# Nanobody mutations against a Helicobacter DeoR sensor domain protein

The target is a DeoR C-terminal sensor domain-containing protein from Helicobacter.

Target sequence: MIILNHSLLETLEIKLINTKEELENTLPSDFLVIGSLELAKFAKLQGIDYAFLGDGVTKALMASSLGAKYLLCKKLVFAKQMQKIAENYLLDMKIISIIHDEKEIEEIATDGIDGVIFWNN

Starting nanobody binder, numbered sequentially rather than by an antibody scheme: DVQLVESGGGLVQPGGSLRLSCAASGDTFSKYTMGWYRQAPGKQRELVATIYRGGYTYYADSVKGRFTISRDNAKNTVYLQMNSLRPEDTAVYYCNAPTSPWAFLGEQYWGQGTLVTVSS

This is the structural model for those sequences.
């Protein structure tokens, strides 16, 4: 299981961005979260690593085709749906549930989700 | 596997210029994001500049407008053109390439370093 942004592992500087202007204000060391397919396309063309934030299957599949490393899911029901799709199509993109507490890990692991990210936006 | 070899360091006066080169060998150079880091005595290594596979660049605030990163995929080489050099630019400069996504946070390929001294 992938566990992101935990103090005992590696702490991330998470930056949610949607535009090229917002990208210009980030650091290469930042954990980029992209919410728009237009910026995701630009990131793919430049070879910039990013996670995609989405709540729809179509957008998530397009982000996968645009090279997103992770799909960040706000809701567990969506993460489960995308996990099944990712396994059926052998997607390279990993499905990551957004969590706030370590207690959430056991349920998400039991459901077979690829990982979790600690993110208190 | 990638091997990185830096060159072009030396002693230069304040306000002078140097061009650093980093020759890469082994794996396919064009598939890597490339970077320059520097480490001054007694300080932690810091990121100076990054060039992504598609040509997008990043510069640390301390070097913006003075330094230019570029790459020549045909020669498997990345460059750092350093202009208007200052004494605080004195450091060992390292070329790097990431081993995995987000590698700027973790494991990276490193060169041996090239010393730049900016002094009167």
């Amino acid at each position: 299981m992938i566990i992101l942004n935990h103090s005992l592992l590696e702490t991330l500087e998470i930056k949610l961005i949607n535009t090229k202007e917002e990208l210009e204000n980030t650091l290469p060391s930042d954990f980029l979260v992209i919410g728009s397919l237009e910026l995701a396309k630009f990131a793919k063309l430049q070879g910039i690593d990013y996670a995609f934030l989405g709540d729809g299957v179509t957008k998530a599949l397009m982000a996968s085709s645009l090279g997103a490393k992770y799909l960040l899911c706000k809701k567990l029901v969506f993460a489960k749906q995308m996990q099944k799709i990712a396994e059926n199509y052998l997607l390279d993109m990993k499905i990551i549930s957004i969590i706030h507490d370590e207690k959430e890990i056991e349920e998400i692991a039991t459901d077979g989700i690829d990982g979790v990210i600690f993110w208190n936006n | 596997d990638v091997q990185l070899v830096e060159s072009g360091g030396g002693l230069v006066q304040p306000g002078g210029s140097l061009r650093l080169s980093c020759a890469a060998s082994g794996d396919t150079f064009s598939k890597y994001t490339m970077g320059w880091y520097r480490q001054a005595p007694g300080k932690q290594r810091e990121l100076v500049a990054t060039i992504y596979r598609g040509g997008y660049t990043y510069y640390a605030d301390s070097v913006k407008g003075r330094f230019t990163i570029s790459r020549d995929n045909a020669k498997n080489t990345v460059y750092l053109q350093m202009n208007s050099l200052r004494p605080e630019d004195t450091a060992v400069y390292y070329c790097n390439a990431p081993t995995s996504p987000w590698a700027f946070l973790g494991e990276q390929y490193w060169g041996q370093g090239t010393l730049v001294t900016v002094s009167s």

All structures and binding effects here are computed, not measured.

## R53T

Q: Is the R53T mutant predicted to bind the target more tightly than the starting design?

A: Yes, it is, and it becomes the running best. In the binder's CDR2, R53 forms a backbone-to-backbone hydrogen bond with target Q46, whereas T53 only grazes target Q46 and G47. These contacts do not explain the gain, though removing a positive charge near target K44 may help.

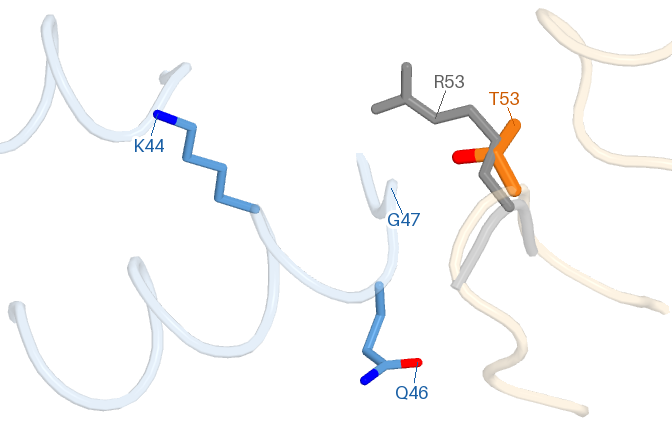
R53T beside target K44, Q46 and G47, with the old side chain gray, the new one orange and target residues blue. The close-ups each come from a single predicted structure, whose polar contacts are dashed; the discussion ignores those that don't recur across predictions.

## Y56M+W102V

Q: True or false: relative to the running best, Y56M+W102V is predicted to favor binding.

A: False; it is expected to disfavor binding. In CDR2, Y56 lies against target L23, F42, Q46 and I48, and methionine keeps most of this, trading L23 for E24. In CDR3, W102 covers target F31, D49, Y50 and Y70, while valine just reaches Y70. Binder L47 and Y58 also leave target P28. Lost aromatic surface is a plausible cause, but neither mutation can be blamed separately.

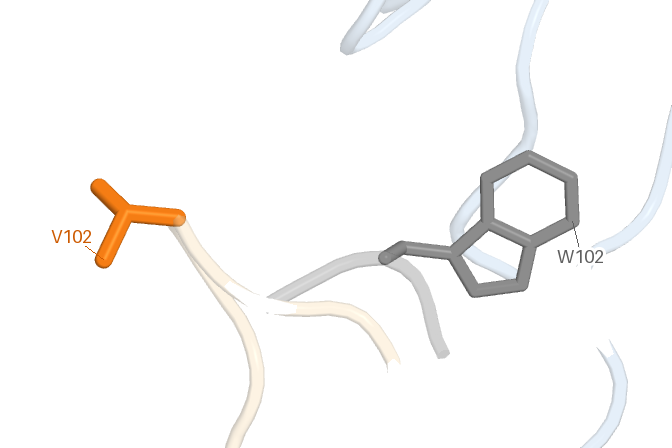
W102V, with the old binder laid onto the new pose and no target residue close enough to draw.

## Y52A+Y56R

Q: Does Y52A+Y56R hurt predicted binding?

A: Yes, badly. Binder Y52 rests on target I48, and Y56 fills the neighboring patch around L23 and F42. With one ring removed and the other replaced by a charged chain, the binder cannot be placed reliably. The pair probably strips CDR2 of its hydrophobic footing.

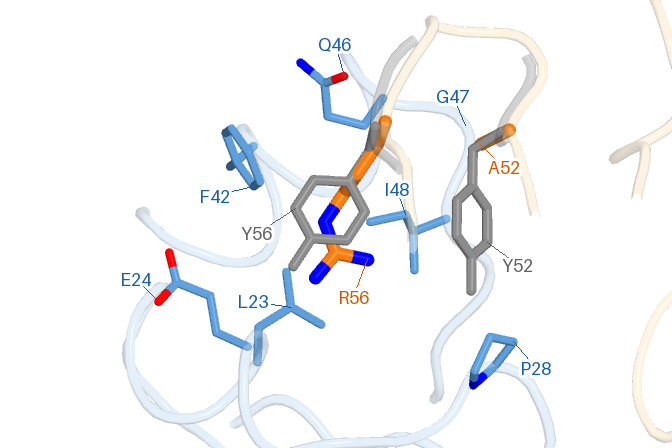
Y52A+Y56R laid onto the earlier design's pose, with target L23, E24, P28, F42, Q46, G47 and I48.

## T50P

Q: Does the T50P mutant bind more tightly than the running best in the prediction?

A: No, predicted binding is essentially unchanged, so T50 stays. Either residue at this CDR2 position touches target P28. Binder L47 gains target L27, and Y56 reaches target K20 and hydrogen-bonds to E24, but binder Y58 loses target L27 and P28. The gains and losses appear to cancel.

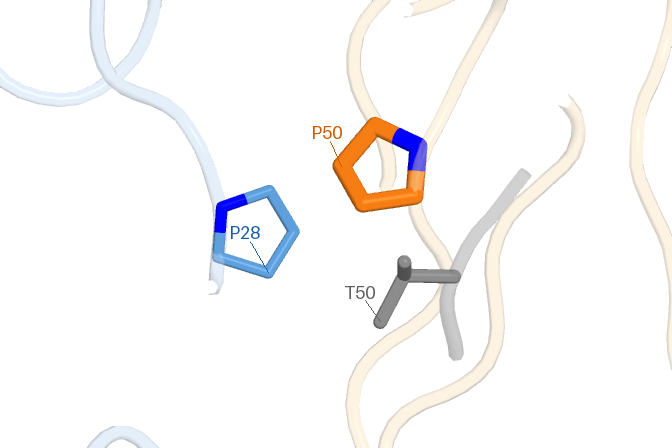
T50P beside target P28.

## S100E

Q: True or false: S100E is expected to favor binding over the running best.

A: False; modelled binding is unaffected, and serine is retained. S100 in CDR3 only brushes target D49, and glutamate finds no lasting partner. Binder W102 adds a hydrogen bond from its backbone to target D49, without a net benefit.

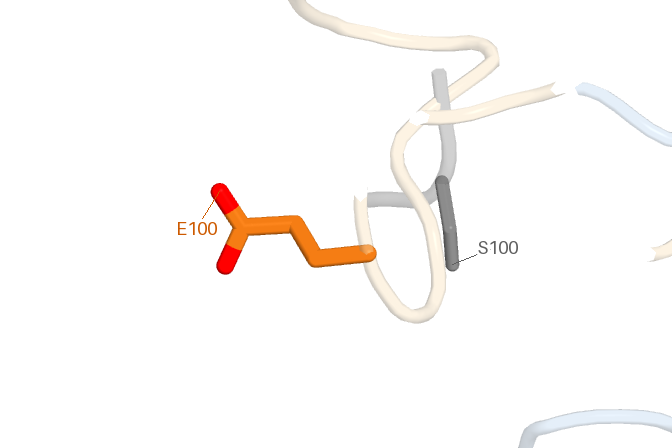
S100E, with the old binder laid onto the new pose and no target residue within drawing range.

## G54T

Q: Does G54T hurt the binder's computed binding?

A: Yes, severely. The backbone of binder G54 hydrogen-bonds to the backbone of target Q46, at the end of a helix. With threonine, no dependable binding arrangement emerges. Glycine allows close approach and backbone angles that a branched residue resists, and this CDR2 turn may need both.

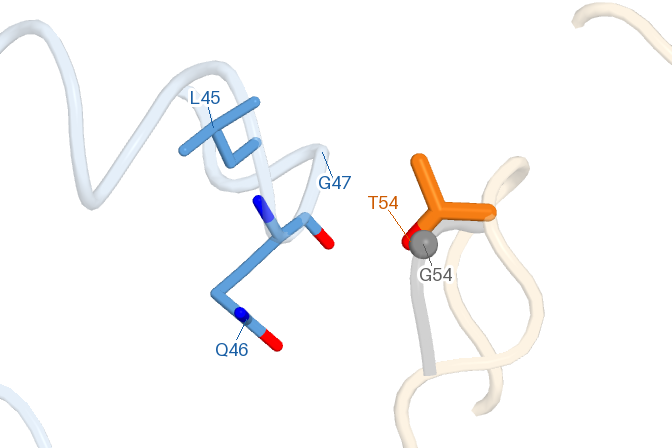
G54T beside target L45, Q46 and G47.

## P98K

Q: Is the P98K mutant predicted to bind more tightly than the running best?

A: Yes, and it joins R53T in the running best. Neither proline nor lysine at this CDR3 position keeps contact with the target, but binder L105 now meets target Y70. The effect is presumably indirect: replacing a rigid proline may let the loop settle differently.

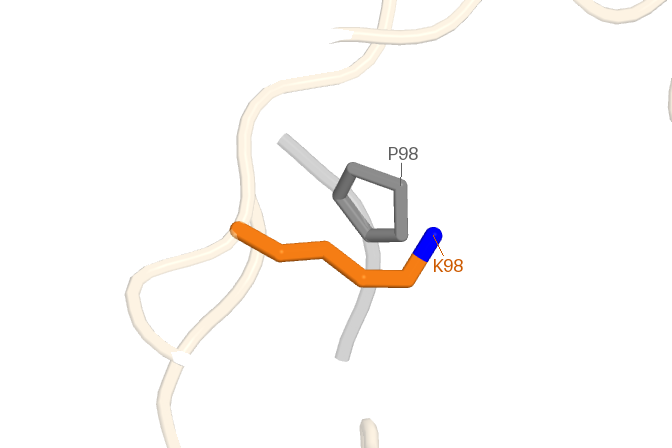
P98K, with the old binder laid onto the new pose and no target residue near enough to show.

## Q108E

Q: True or false: Q108E would favor binding in the model.

A: False; predicted binding stays about the same, and the mutation is set aside. Neither glutamine nor glutamate engages the target from this end of CDR3, so the added charge seems to have nothing to act on.

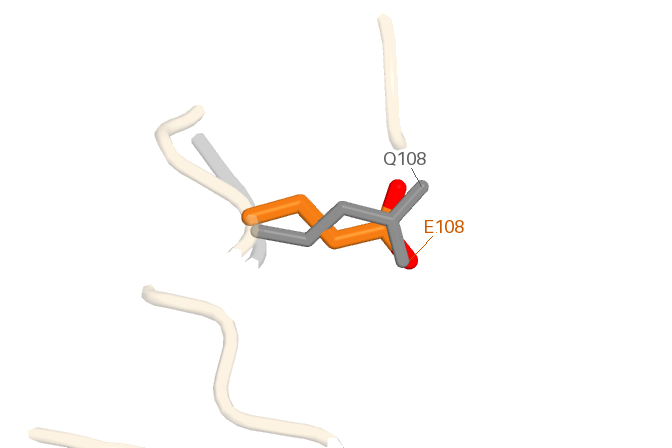
Q108E, with no target residue close enough to draw.

## T53Q+G54N

Q: Does T53Q+G54N hurt predicted binding?

A: Yes, greatly. In the running best, T53 skims target Q46 and G47 while G54 holds the backbone of Q46. The mutant has no trustworthy placement on the target. Since G54T alone has a similar effect, losing glycine is the likelier cause, though T53Q is not tested separately.

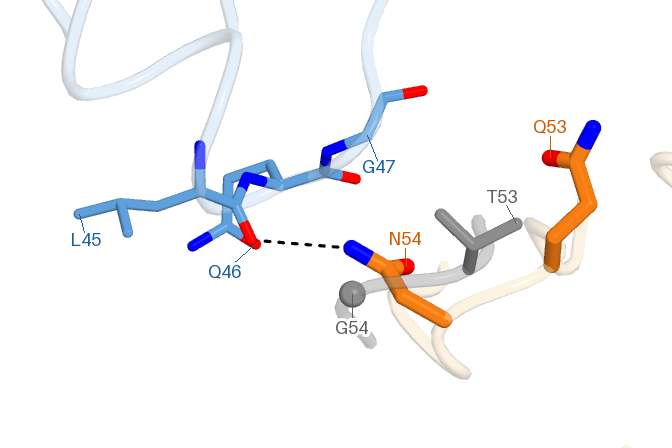
T53Q+G54N beside target L45, Q46 and G47.

## E107D

Q: Is the E107D mutant expected to bind more tightly than the running best?

A: No, modelled binding is essentially unchanged, and E107 remains. This CDR3 mutation keeps the charge and shortens a side chain that has no persistent target contact before or after.

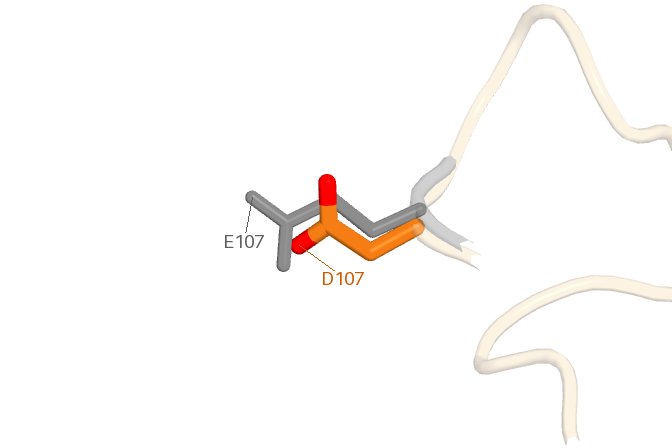
E107D, with no target residue within drawing range.

## P101N+Q108E

Q: True or false: relative to the running best, P101N+Q108E is predicted to favor binding.

A: True, and both mutations are carried forward. Binder P101 simply leans on target D49. Asparagine hydrogen-bonds to the backbone of target P28 and D49, and its own backbone also bonds to D49. Proline has neither a polar side chain nor a backbone NH to offer this loop surface.

Binder T53 gains a backbone-to-backbone bond with target Q46, while L105 loses target Y70. E108 still has no steady partner, and Q108E alone was neutral, so P101N probably supplies the gain.

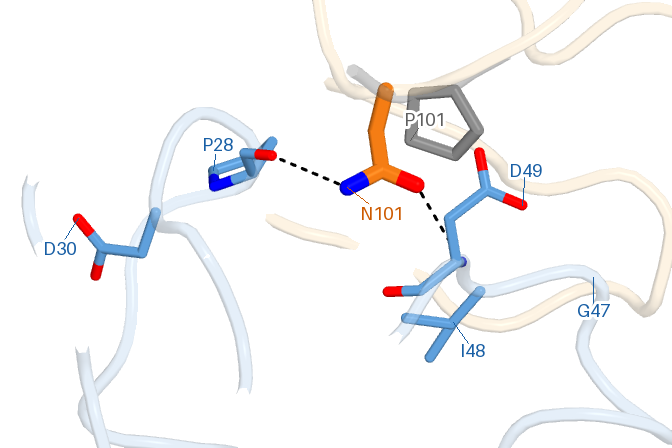
P101N among target P28, D30, G47, I48 and D49.

## T53I

Q: Does T53I hurt binding in the prediction?

A: No, computed binding is essentially unchanged, and threonine stays. Isoleucine preserves the backbone bond to target Q46 and adds contact with target G47, while binder G55 gains a backbone bond to Q46. The threonine hydroxyl therefore seems dispensable.

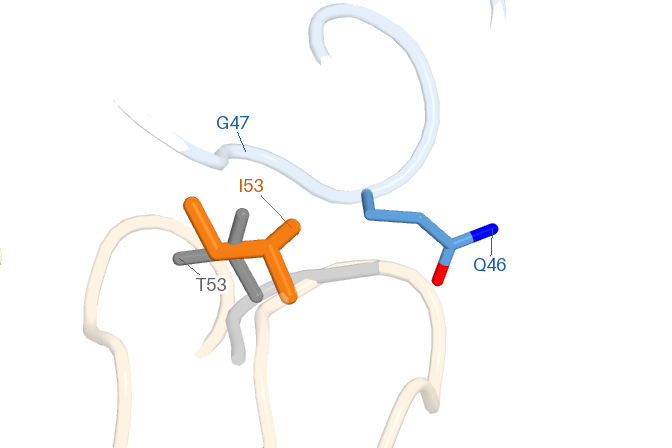
T53I beside target Q46 and G47.

## Y52G

Q: Is the Y52G mutant predicted to bind more tightly than the running best?

A: No; predicted binding is much weaker. Glycine removes the ring that rests on target I48, and the complex can no longer be modelled with confidence. This single mutation shows that CDR2 depends on Y52, perhaps for its shape as well as for direct contact.

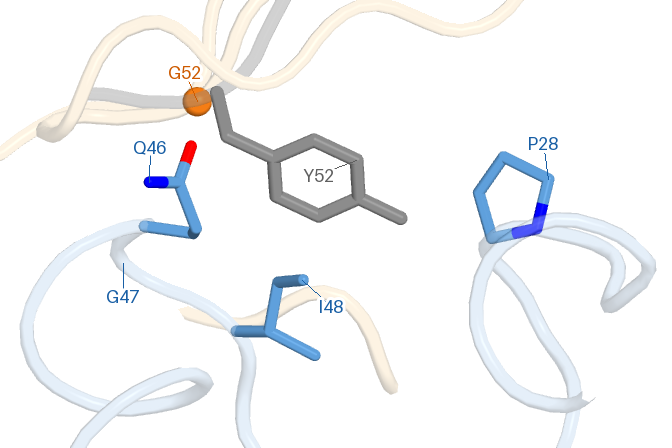
Y52G near target P28, Q46, G47 and I48.

## Y56E

Q: True or false: Y56E is expected to favor binding.

A: False; it strongly disfavors predicted binding. Glutamate keeps target F42 and Q46, including the binder's backbone bond to Q46, but loses target L23 and I48. New hydrogen bonds from binder T53 and G55 to Q46 do not compensate. A carboxylate is costly to bury and probably suits this greasy patch poorly, consistent with the earlier pair containing Y56R.

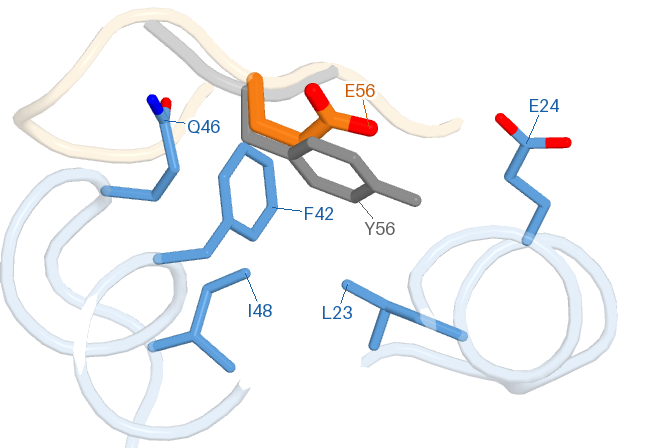
Y56E among target L23, E24, F42, Q46 and I48.

## Y52V

Q: Does Y52V hurt modelled binding?

A: Yes, by a wide margin. Valine still touches target I48 and adds Q46. Binder T50 gains target P28, and T53 and G55 gain hydrogen bonds to Q46. However, binder N101 loses its bond to target P28, and F104 leaves target Y70. Hydrophobicity alone seems insufficient here; tyrosine's bulk may also help position CDR3.

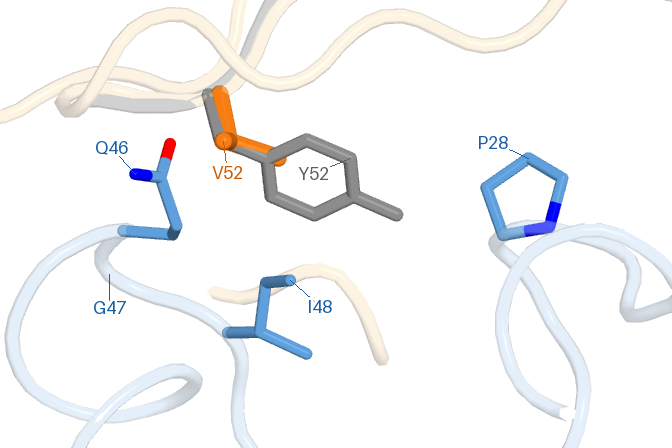
Y52V near target P28, Q46, G47 and I48.

## G55T+Y58L

Q: Is the G55T+Y58L mutant computed to bind more tightly than the running best?

A: No; predicted binding is weaker. In CDR2, position 55 only grazes target Q46 either way, but leucine at 58 touches target E24 instead of L27 and P28. Binder N101 also loses its bond to P28. New contacts of binder T50, W102 and L105 with target P28, A51 and Y70, respectively, do not make up for this. Losing a ring against proline may matter, but the mutations are not separated.

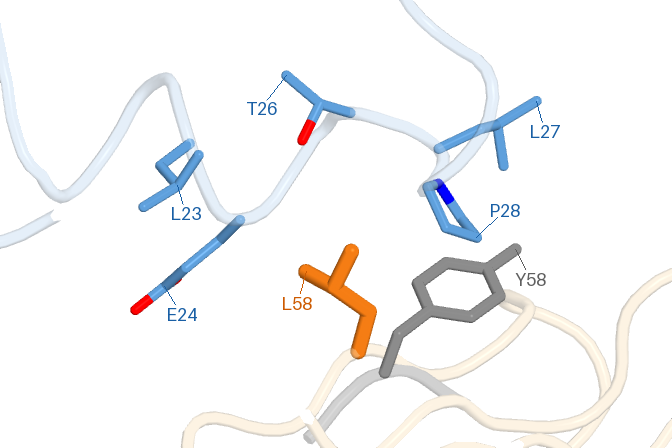
Y58L near target L23, E24, T26, L27 and P28.

## G54M+G55P

Q: True or false: G54M+G55P is predicted to favor binding.

A: False; it is expected to disfavor binding heavily. Binder M54 lies against target L45 and Q46 but lacks glycine's backbone bond to Q46. P55 stays peripheral, and binder T50 gains target P28. Either mutation could distort the turn, and the result fits the earlier replacements of G54.

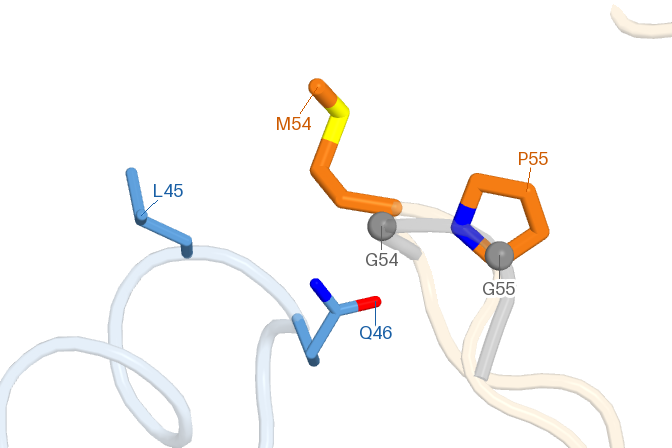
G54M+G55P beside target L45 and Q46.

## S100K

Q: Does S100K hurt predicted binding?

A: Yes, it does. In the running best, S100 now hydrogen-bonds to target D49. Lysine touches D49 without that bond and brings its positive charge near target K69. Binder T53 also loses its backbone bond to target Q46, and F104 loses target Y70. Repulsion may contribute, which would fit the neutral result for glutamate in an earlier design.

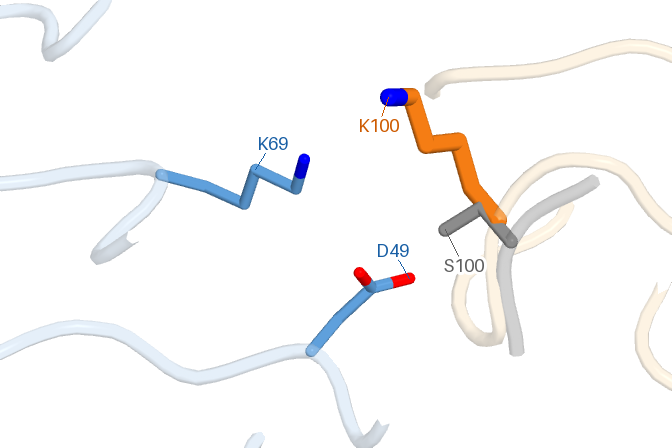
S100K with target D49 and K69.

## The overall best design

The best design carries R53T+P98K+P101N+Q108E. It is predicted to bind far better than the start, with a confidently modelled interface.

Final sequence: DVQLVESGGGLVQPGGSLRLSCAASGDTFSKYTMGWYRQAPGKQRELVATIYTGGYTYYADSVKGRFTISRDNAKNTVYLQMNSLRPEDTAVYYCNAKTSNWAFLGEEYWGQGTLVTVSS

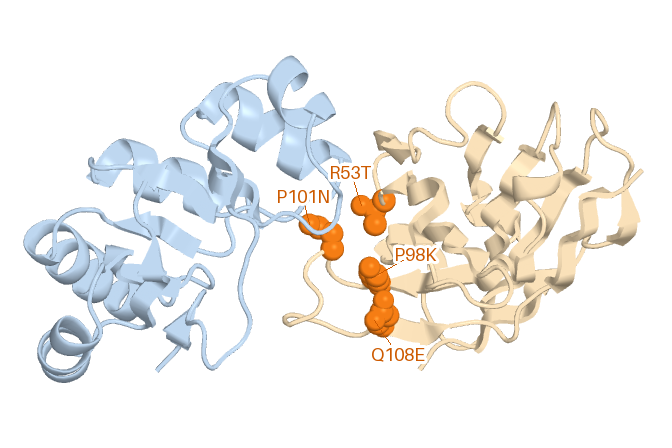
The final complex, with the target pale blue, the binder pale orange and side chains that differ from the start as orange spheres.

## What this target wants from a binder

In CDR2, the predictions favor tyrosine at 52 against target I48, and tyrosine at 56 over target L23, F42, Q46 and I48. Glycine at 54 supports backbone pairing with target Q46, and threonine or isoleucine suits 53. Binder Y58 covers target L27 and P28, with framework L47 also on P28.

In CDR3, they favor asparagine at 101 for hydrogen bonds to target P28 and D49, serine over lysine at 100, and lysine over proline at 98. Binder W102 spans target F31, D49, Y50, K69 and Y70 and bonds to the backbone of D30, while F104 covers target E10, L12, F31 and Y70, and L105 meets K69. These large side chains look worth keeping, although W102 and Y58 are changed only in pairs, and F104 and L105 are untested.

The predictions argue against shrinking binder Y52, putting a charge at 56, replacing G54 or placing a positive charge near target K69. The mutations tried singly at binder 50, 107 and 108 make little predicted difference.